The target was a YgjP-like metallopeptidase domain-containing protein from Eubacteriales, possibly just one domain of it: MLRARAKRELPARVAAYAAAMGVTPAGVRITSARTRFGSCNARNSLCFSCYLMANAQPAIDYVIVHELAHIRHKNHSAAFWAEVAKVFPDYRTRRAMLFMPALEKETM

The starting binder was a nanobody, numbered here sequentially rather than by an antibody scheme: QVQLVESGGGLVQAGGSLRLSCAASGSTSGIVIMGWYRQAPGKQRELVAAIIGRTYINYADSVKGRFTLSRDNAKNTVYLQMNSLKPEDTAVYYCNVLSPTDYWGQGTQVTVSS

Predicted starting complex, target first:
Amino acid sequence: MLRARAKRELPARVAAYAAAMGVTPAGVRITSARTRFGSCNARNSLCFSCYLMANAQPAIDYVIVHELAHIRHKNHSAAFWAEVAKVFPDYRTRRAMLFMPALEKETM
Amino acid sequence: QVQLVESGGGLVQAGGSLRLSCAASGSTSGIVIMGWYRQAPGKQRELVAAIIGRTYINYADSVKGRFTLSRDNAKNTVYLQMNSLKPEDTAVYYCNVLSPTDYWGQGTQVTVSS
Repeated sequence: MLRARAKRELPARVAAYAAAMGVTPAGVRITSARTRFGSCNARNSLCFSCYLMANAQPAIDYVIVHELAHIRHKNHSAAFWAEVAKVFPDYRTRRAMLFMPALEKETM
Repeated sequence: QVQLVESGGGLVQAGGSLRLSCAASGSTSGIVIMGWYRQAPGKQRELVAAIIGRTYINYADSVKGRFTLSRDNAKNTVYLQMNSLKPEDTAVYYCNVLSPTDYWGQGTQVTVSS
């Protein structure tokens, strides 16, 4: 379910944010990574973990904006965070909402 | 479903002004991006201006300083004030929103005569 939702929803949503932010990613891929929600490589190709989709929409959108901001800044400098904060002044709240779905066993 | 109604296009002489409006209706609670694109004959559709949330606005370089985007959140309406219009601004202007997918207006013609 999460992979299908990610493939259905993320590419178009990323494209909308990218256009509005004035950046152009080289590509968008969906992965099953559990160690991070997204990445941006040196050639501006973006990856997103399908487990991102378990989060609330404001947190999902924060990860999208975070990775798109890496098109302009390939680090986590003050300039990078200023770019993120321009789009989402509340980015700290959105980031705090993020969780990686656990492989916890059900206790039912 | 979101429905978009554009208005405010028309014919104007170079140097003149127009104000476009786009009112969103229907299932509008999830709208996170609103903006304007334009398409001239024989060209690809291009971003003119977009707003994310309440405060982040981006403009195409070709319109910076001449066009101003604003949003009335209570009415789910976005406005594009277009000043110092040039013949190169002639295009069909499309309203666009993200909620949760892209929705597009029918387009409104703007024609700038020299």

The site was mostly helical, including target R13, A16, Y17, A20, M21, K86 and V87, with F88 in a loop. Binder I33 in CDR1 and L98 in CDR3 lay against target A16 and Y17, while CDR2 covered target A20, M21 and K86 to F88. All structures and outcomes below were computed predictions, not laboratory measurements. Each candidate was compared with the baseline, the best design up to that point.

## Candidate 1: CDR2 and CDR3

N58->K + L98->H + P100->Y gave a large predicted loss. Binder N58 and P100 had hydrogen-bonded to target A20 and R13, and L98 had packed against target R13, A16 and Y17. Polar histidine may have suited that largely nonpolar patch poorly, but no reliable pose emerged to test this.

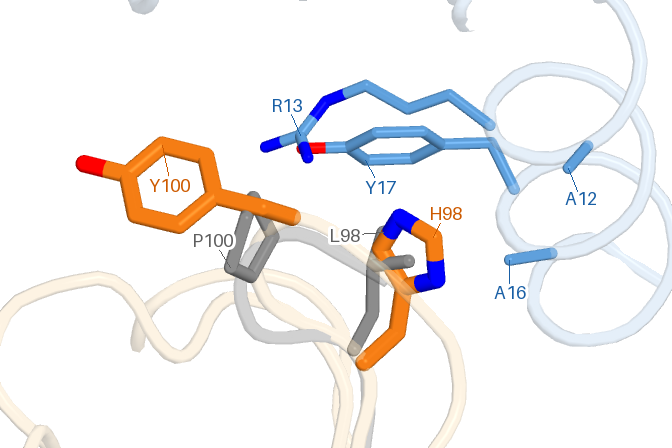
L98->H + P100->Y is overlaid on the earlier pose near target R13 and Y17, with old side chains gray, new ones orange and target residues blue. Here and below, any dashes link polar atoms that lie close in one sampled model; the description keeps to bonds found in a majority of the models.

## Candidate 2: two serines

With Y56->S + L98->S, the modelled interface deteriorated sharply and the binder's placement became uncertain. Binder Y56 in CDR2 had covered target M21, K86 and V87. Serine was probably too short to replace either that ring or the CDR3 leucine.

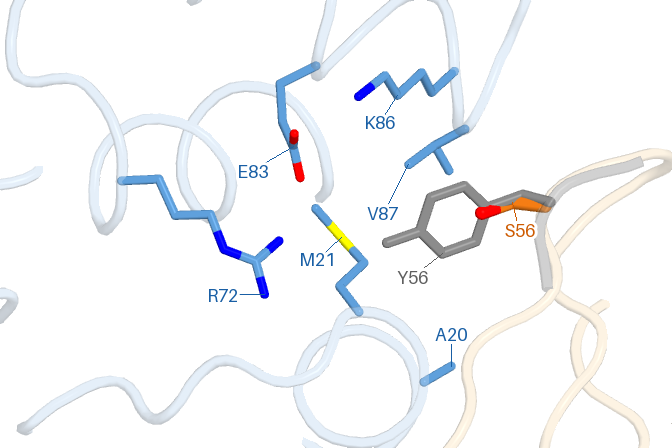
Y56->S is overlaid on the earlier pose beside target M21, K86 and V87.

## Candidate 3: positions 52 and 58

I52->V + N58->M, both in CDR2, was predicted to bind far more weakly. Binder I52 had touched target Y17, A20, V87 and F88. Methionine could not reproduce the asparagine's hydrogen bond to the target backbone, a possible cause, though no dependable pose was available.

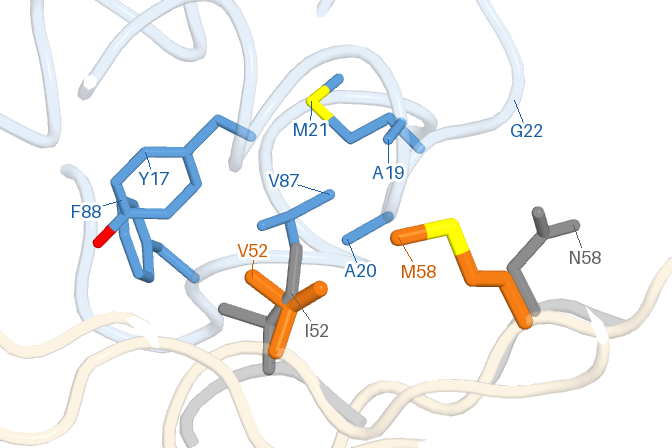
I52->V + N58->M is superimposed on the earlier pose near target Y17, A20 and V87.

## Candidate 4: CDR1 and CDR2

V32->T + I52->A + Y56->Q produced a predicted gain and became the baseline. Binder V32 had only grazed the target, whereas T32 hydrogen-bonded to target Y17 and packed against it and F88. Binder A52 retained only the target V87 contact. Binder Q56 kept the tyrosine's packing partners, adding hydrogen bonds to the target backbone at A20 through its amide and at K86 through its main chain.

Elsewhere, binder T55 bonded to the target K86 backbone and framework L47 met target A19, while binder N58 lost its bond to target A20. The smaller alanine may have let CDR2 settle into these bonds, but no substitution was tested alone.

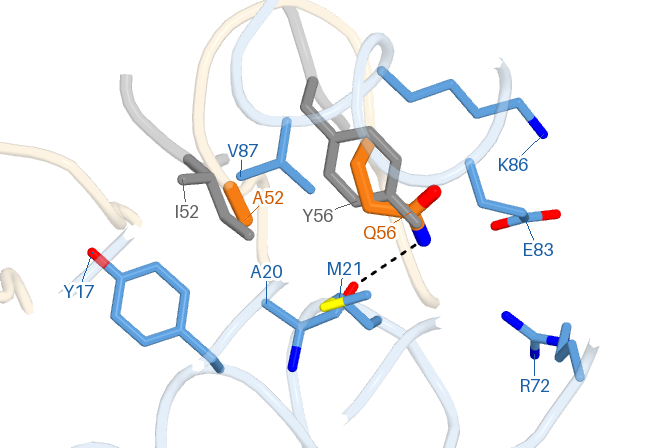
Y56->Q + I52->A is shown with target A20, M21, K86 and V87.

## Candidate 5: two threonines

The modelled interaction became much weaker with T32->K + T55->S, leaving no trustworthy pose. Serine kept a hydroxyl for bonding to the target K86 backbone. The long, charged lysine seemed the likelier problem, replacing a compact residue fitted against target Y17 and F88.

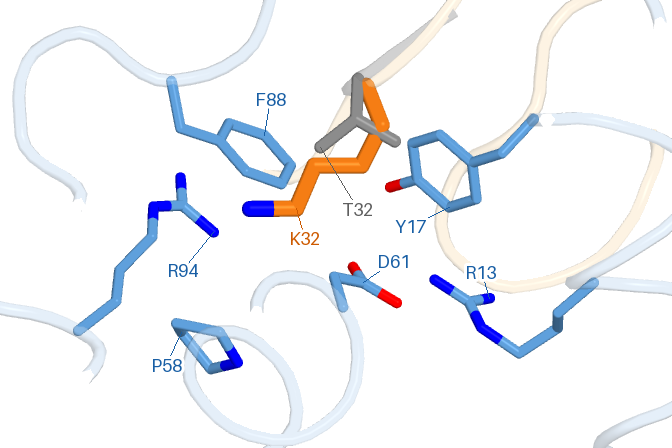
T32->K is overlaid on the earlier pose near target Y17, D61 and F88.

## Candidate 6: larger rings

I33->Y + T101->W was far inferior by the score. Binder I33 had rested on target A16, Y17 and A20, while T101 in CDR3 merely brushed target R13. Tyrosine may have been too bulky against the helix, although the uncertain structure could not confirm it.

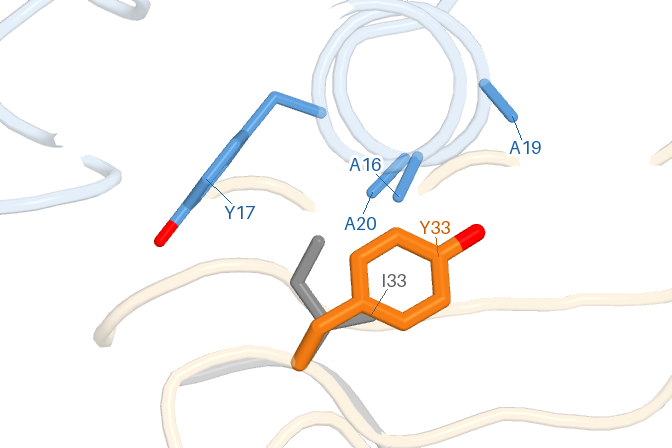
I33->Y is laid onto the earlier pose beside target A16, Y17 and A20.

## Candidate 7: three CDR2 neighbors

A large predicted loss followed R54->D + T55->V + Q56->F. Binder R54 had packed on target P89 and shared a main-chain bond with target V87. Valine and phenylalanine lacked the polar groups that had bonded to target K86 and A20, perhaps explaining why no convincing pose remained.

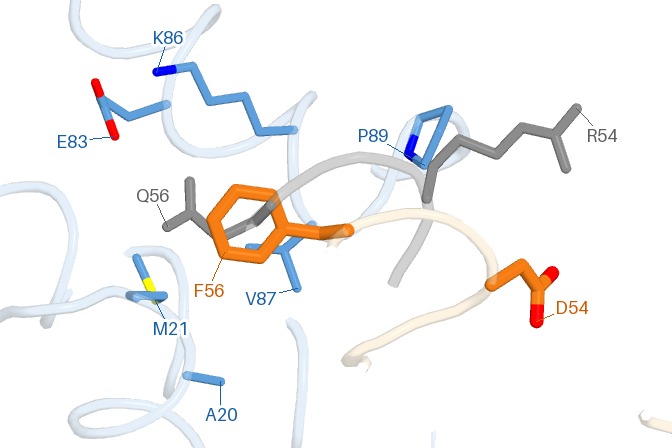
Q56->F + R54->D appears with target A20, M21, K86 and P89.

## Candidate 8: positions 53, 98 and 100

G53->A + L98->F + P100->M made the modelled interface much worse and its geometry unreliable. Binder G53 had skimmed target K86 and V87, and P100 had contacted target R13 and Q57. A methyl group in CDR2 or a ring at binder position 98 could have caused crowding.

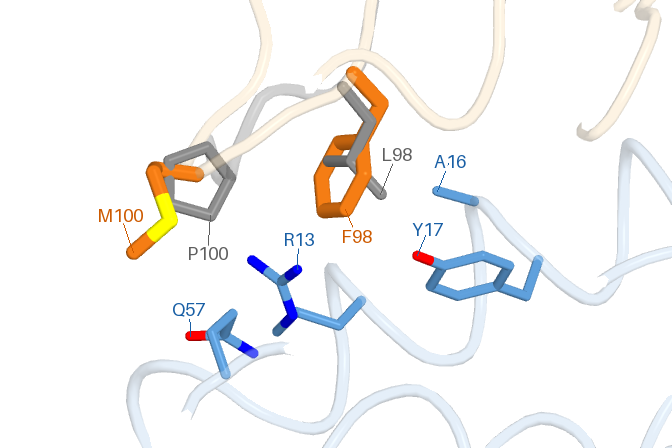
L98->F + P100->M is shown with target R13, A16, Y17 and Q57.

## Candidate 9: leucine and tryptophan

I33->L + Q56->W was predicted to bind much more weakly, with no settled pose. Leucine changed the branching against target A16, Y17 and A20. Tryptophan put a large, rigid ring where a flexible amide had reached the target A20 backbone. Either might have disturbed the fit.

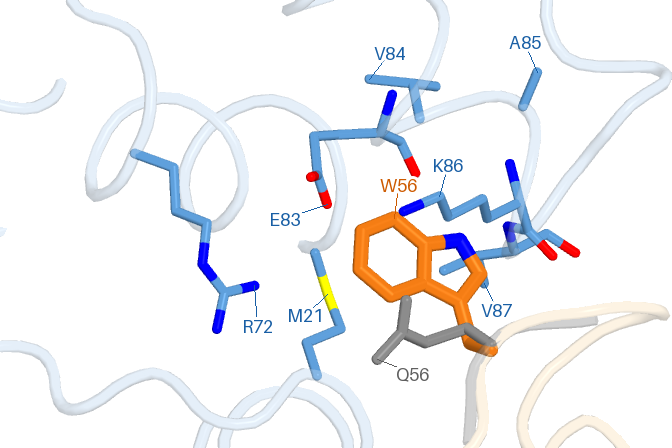
Q56->W is overlaid on the earlier pose near target M21, K86 and V87.

## Candidate 10: positions 56 and 57

For Q56->I + I57->M, the predicted loss was large. Binder I57 had scarcely contacted target A20, so suspicion fell on removing the glutamine, whose side-chain hydrogen bond isoleucine could not make. The pose was too uncertain to check this.

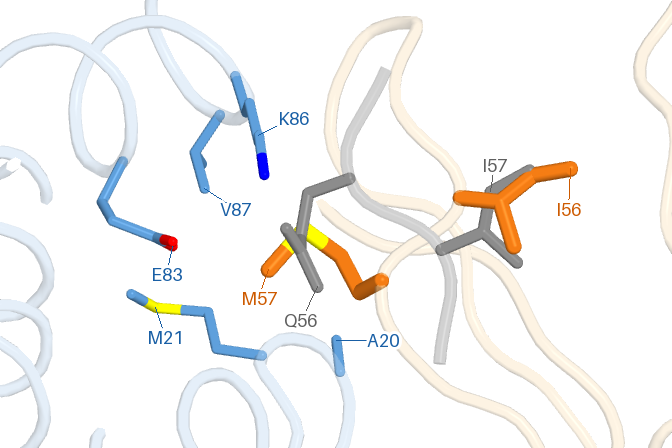
Q56->I + I57->M is superimposed on the earlier pose beside target A20, M21 and V87.

## Candidate 11: CDR1 and CDR3

T32->V + L98->D greatly weakened the modelled interaction and left the binder without a clear position. Valine removed the hydroxyl bonded to target Y17. Aspartate, despite target R13 nearby, probably suited the nonpolar surface of target A16 and Y17 poorly.

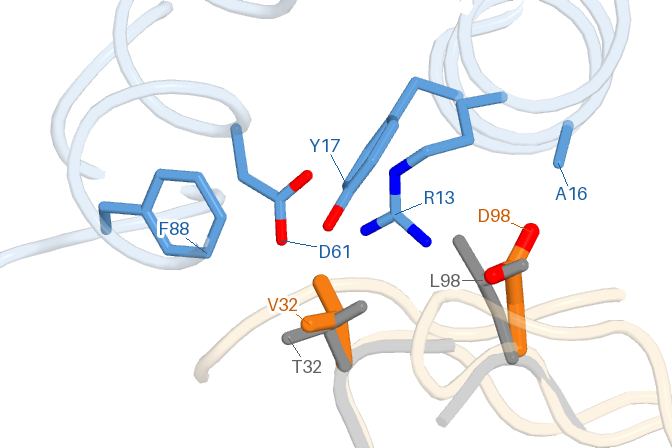
T32->V + L98->D is laid onto the earlier pose near target R13, Y17 and F88.

## Candidate 12: positions 55 and 101

T55->S + T101->K was superior by the score and was carried forward. Binder S55 preserved both bonds to the target K86 backbone, while K101 exchanged a glancing contact with target R13 for no lasting contact at all. These contacts did not explain the gain. Serine's acceptance did point toward K32 as the trouble in candidate 5.

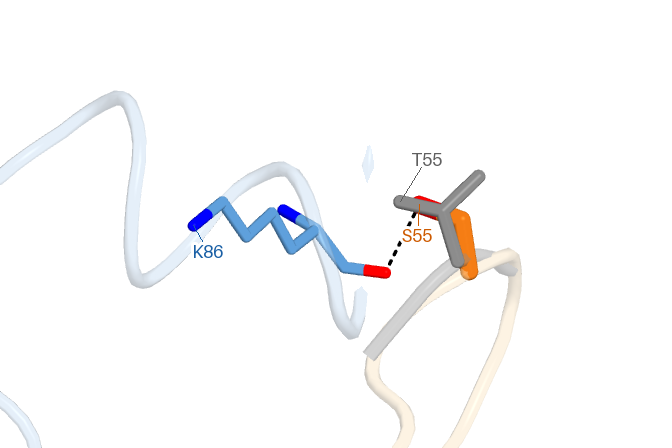
T55->S is shown beside target K86.

## Candidate 13: aliphatic exchanges

The modelled interface deteriorated severely with I33->V + A50->L + L98->I, and no credible pose was found. Binder A50 in CDR2 had sat against target A20, possibly leaving no room for leucine. The other substitutions reshaped side chains that had packed on target Y17.

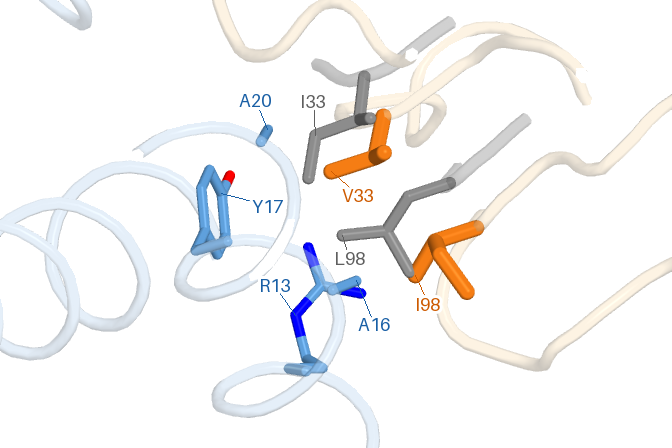
I33->V + L98->I appears with target R13, A16, Y17 and A20.

## Candidate 14: positions 54, 58 and 100

R54->H + N58->F + P100->V was predicted to bind far more weakly. In this baseline, binder N58 hydrogen-bonded to the target A19 backbone and touched target A20 and G22. Phenylalanine could not supply that bond, but without a firm pose, changes near target P89 and Q57 remained suspects too.

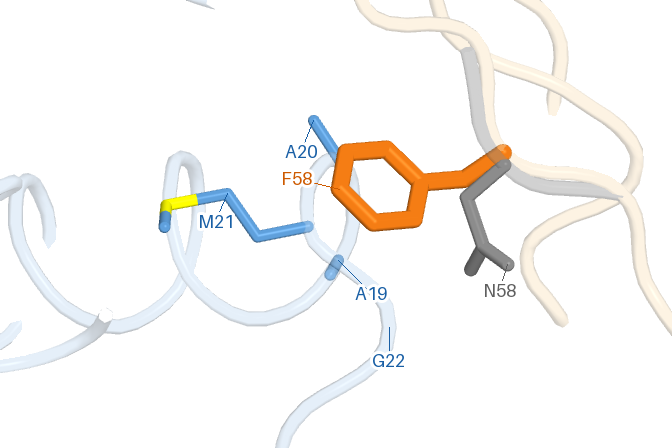
N58->F is overlaid on the earlier pose near target A19, A20 and G22.

## Candidate 15: positions 52 and 53

A52->L + G53->V brought a large predicted loss and an unresolved pose. Both original CDR2 residues had lain near target V87. Enlarging them together may have pushed the loop away from its backbone partners.

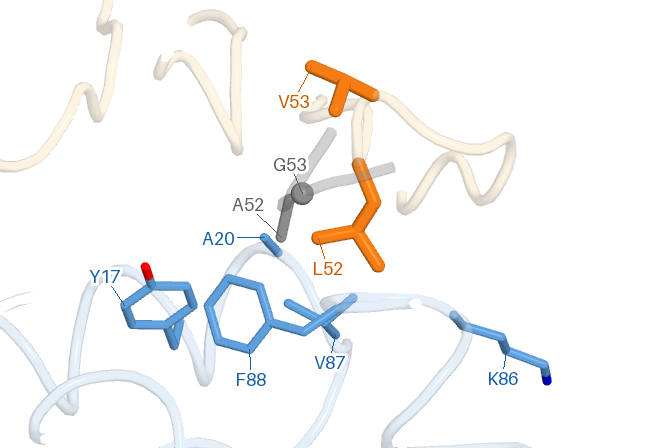
A52->L + G53->V is shown with target Y17, V87 and F88.

## Candidate 16: proline and leucine

With R54->P + P100->L, the modelled interaction grew stronger, giving a new baseline. Binder P54 still packed on target P89 but lost the main-chain bond to target V87. Binder L100 kept the target Q57 contact, and both its backbone and that of binder S99 now bonded to target R13. Proline restricts a backbone, so the pair may have stiffened CDR2 while freeing CDR3, though their contributions were not separated.

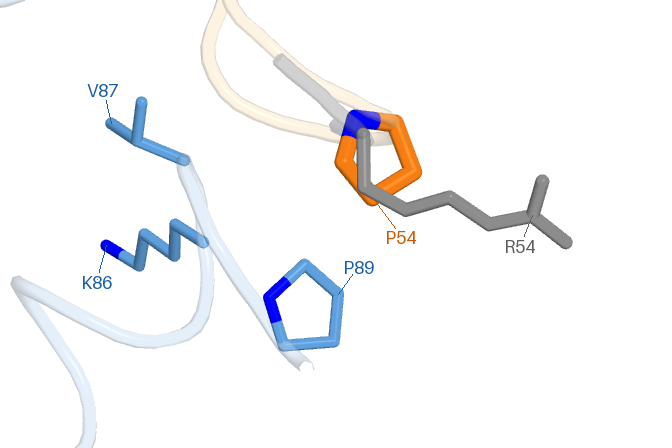
R54->P appears with target K86, V87 and P89.

## Candidate 17: valine and arginine

I33->V + Q56->R left predicted binding essentially unchanged, so the baseline stayed. Binder V33 lost contact with target A20. Binder R56 kept the glutamine's packing, bonded to the backbone of target M21 instead of A20, and formed a salt bridge with target E83, but approached the like-charged target R72. Binder L98 and D102 gained contacts with target A16 and A12, while S55 lost its main-chain bond to target K86. These changes apparently cancelled.

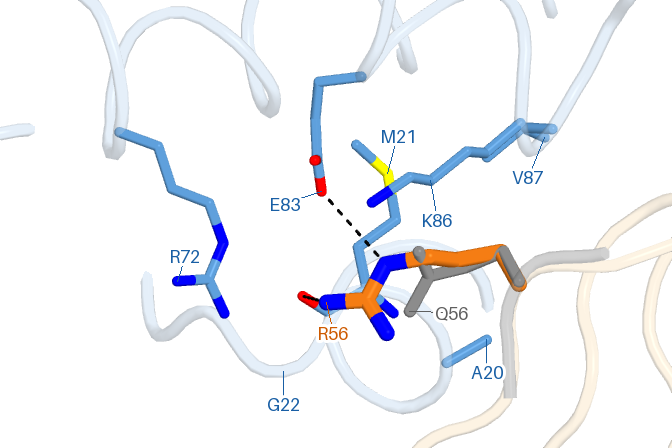
Q56->R is shown with target M21, R72, E83 and K86.

## The resulting design

Candidate 16 was the best overall, with a confidently modelled interface far superior to the start. It carried V32->T + I52->A + R54->P + T55->S + Y56->Q + P100->L + T101->K: QVQLVESGGGLVQAGGSLRLSCAASGSTSGITIMGWYRQAPGKQRELVAAIAGPSQINYADSVKGRFTLSRDNAKNTVYLQMNSLKPEDTAVYYCNVLSLKDYWGQGTQVTVSS

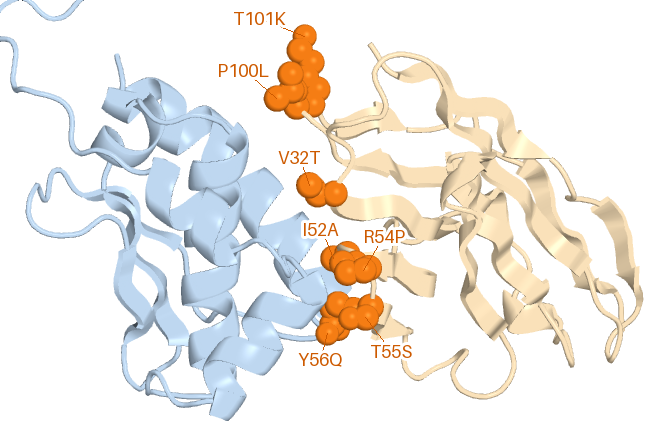
The final complex has the target in pale blue, the binder in pale orange and side chains differing from the start as orange spheres.

## What this target wants

The predictions favored compact nonpolar packing on the target helix from R13 to A20, supplied by binder I33, A50 and L98, with valine tolerated at 33 in one pairing. Binder T32 added a small hydroxyl-bearing side chain against target Y17, and the backbone of binder S99 and L100 engaged target R13.

In CDR2, they favored small residues at 52 and 53, proline at 54 against target P89, and polar groups able to reach the target backbone: serine or threonine at 55, a long glutamine or arginine at 56, and asparagine at 58.

They disfavored combinations that enlarged binder positions 33, 50, 52 or 53, placed lysine at 32, removed those CDR2 polar groups, or replaced L98 or N58. Because substitutions always came in groups, these preferences for individual positions remained inferences.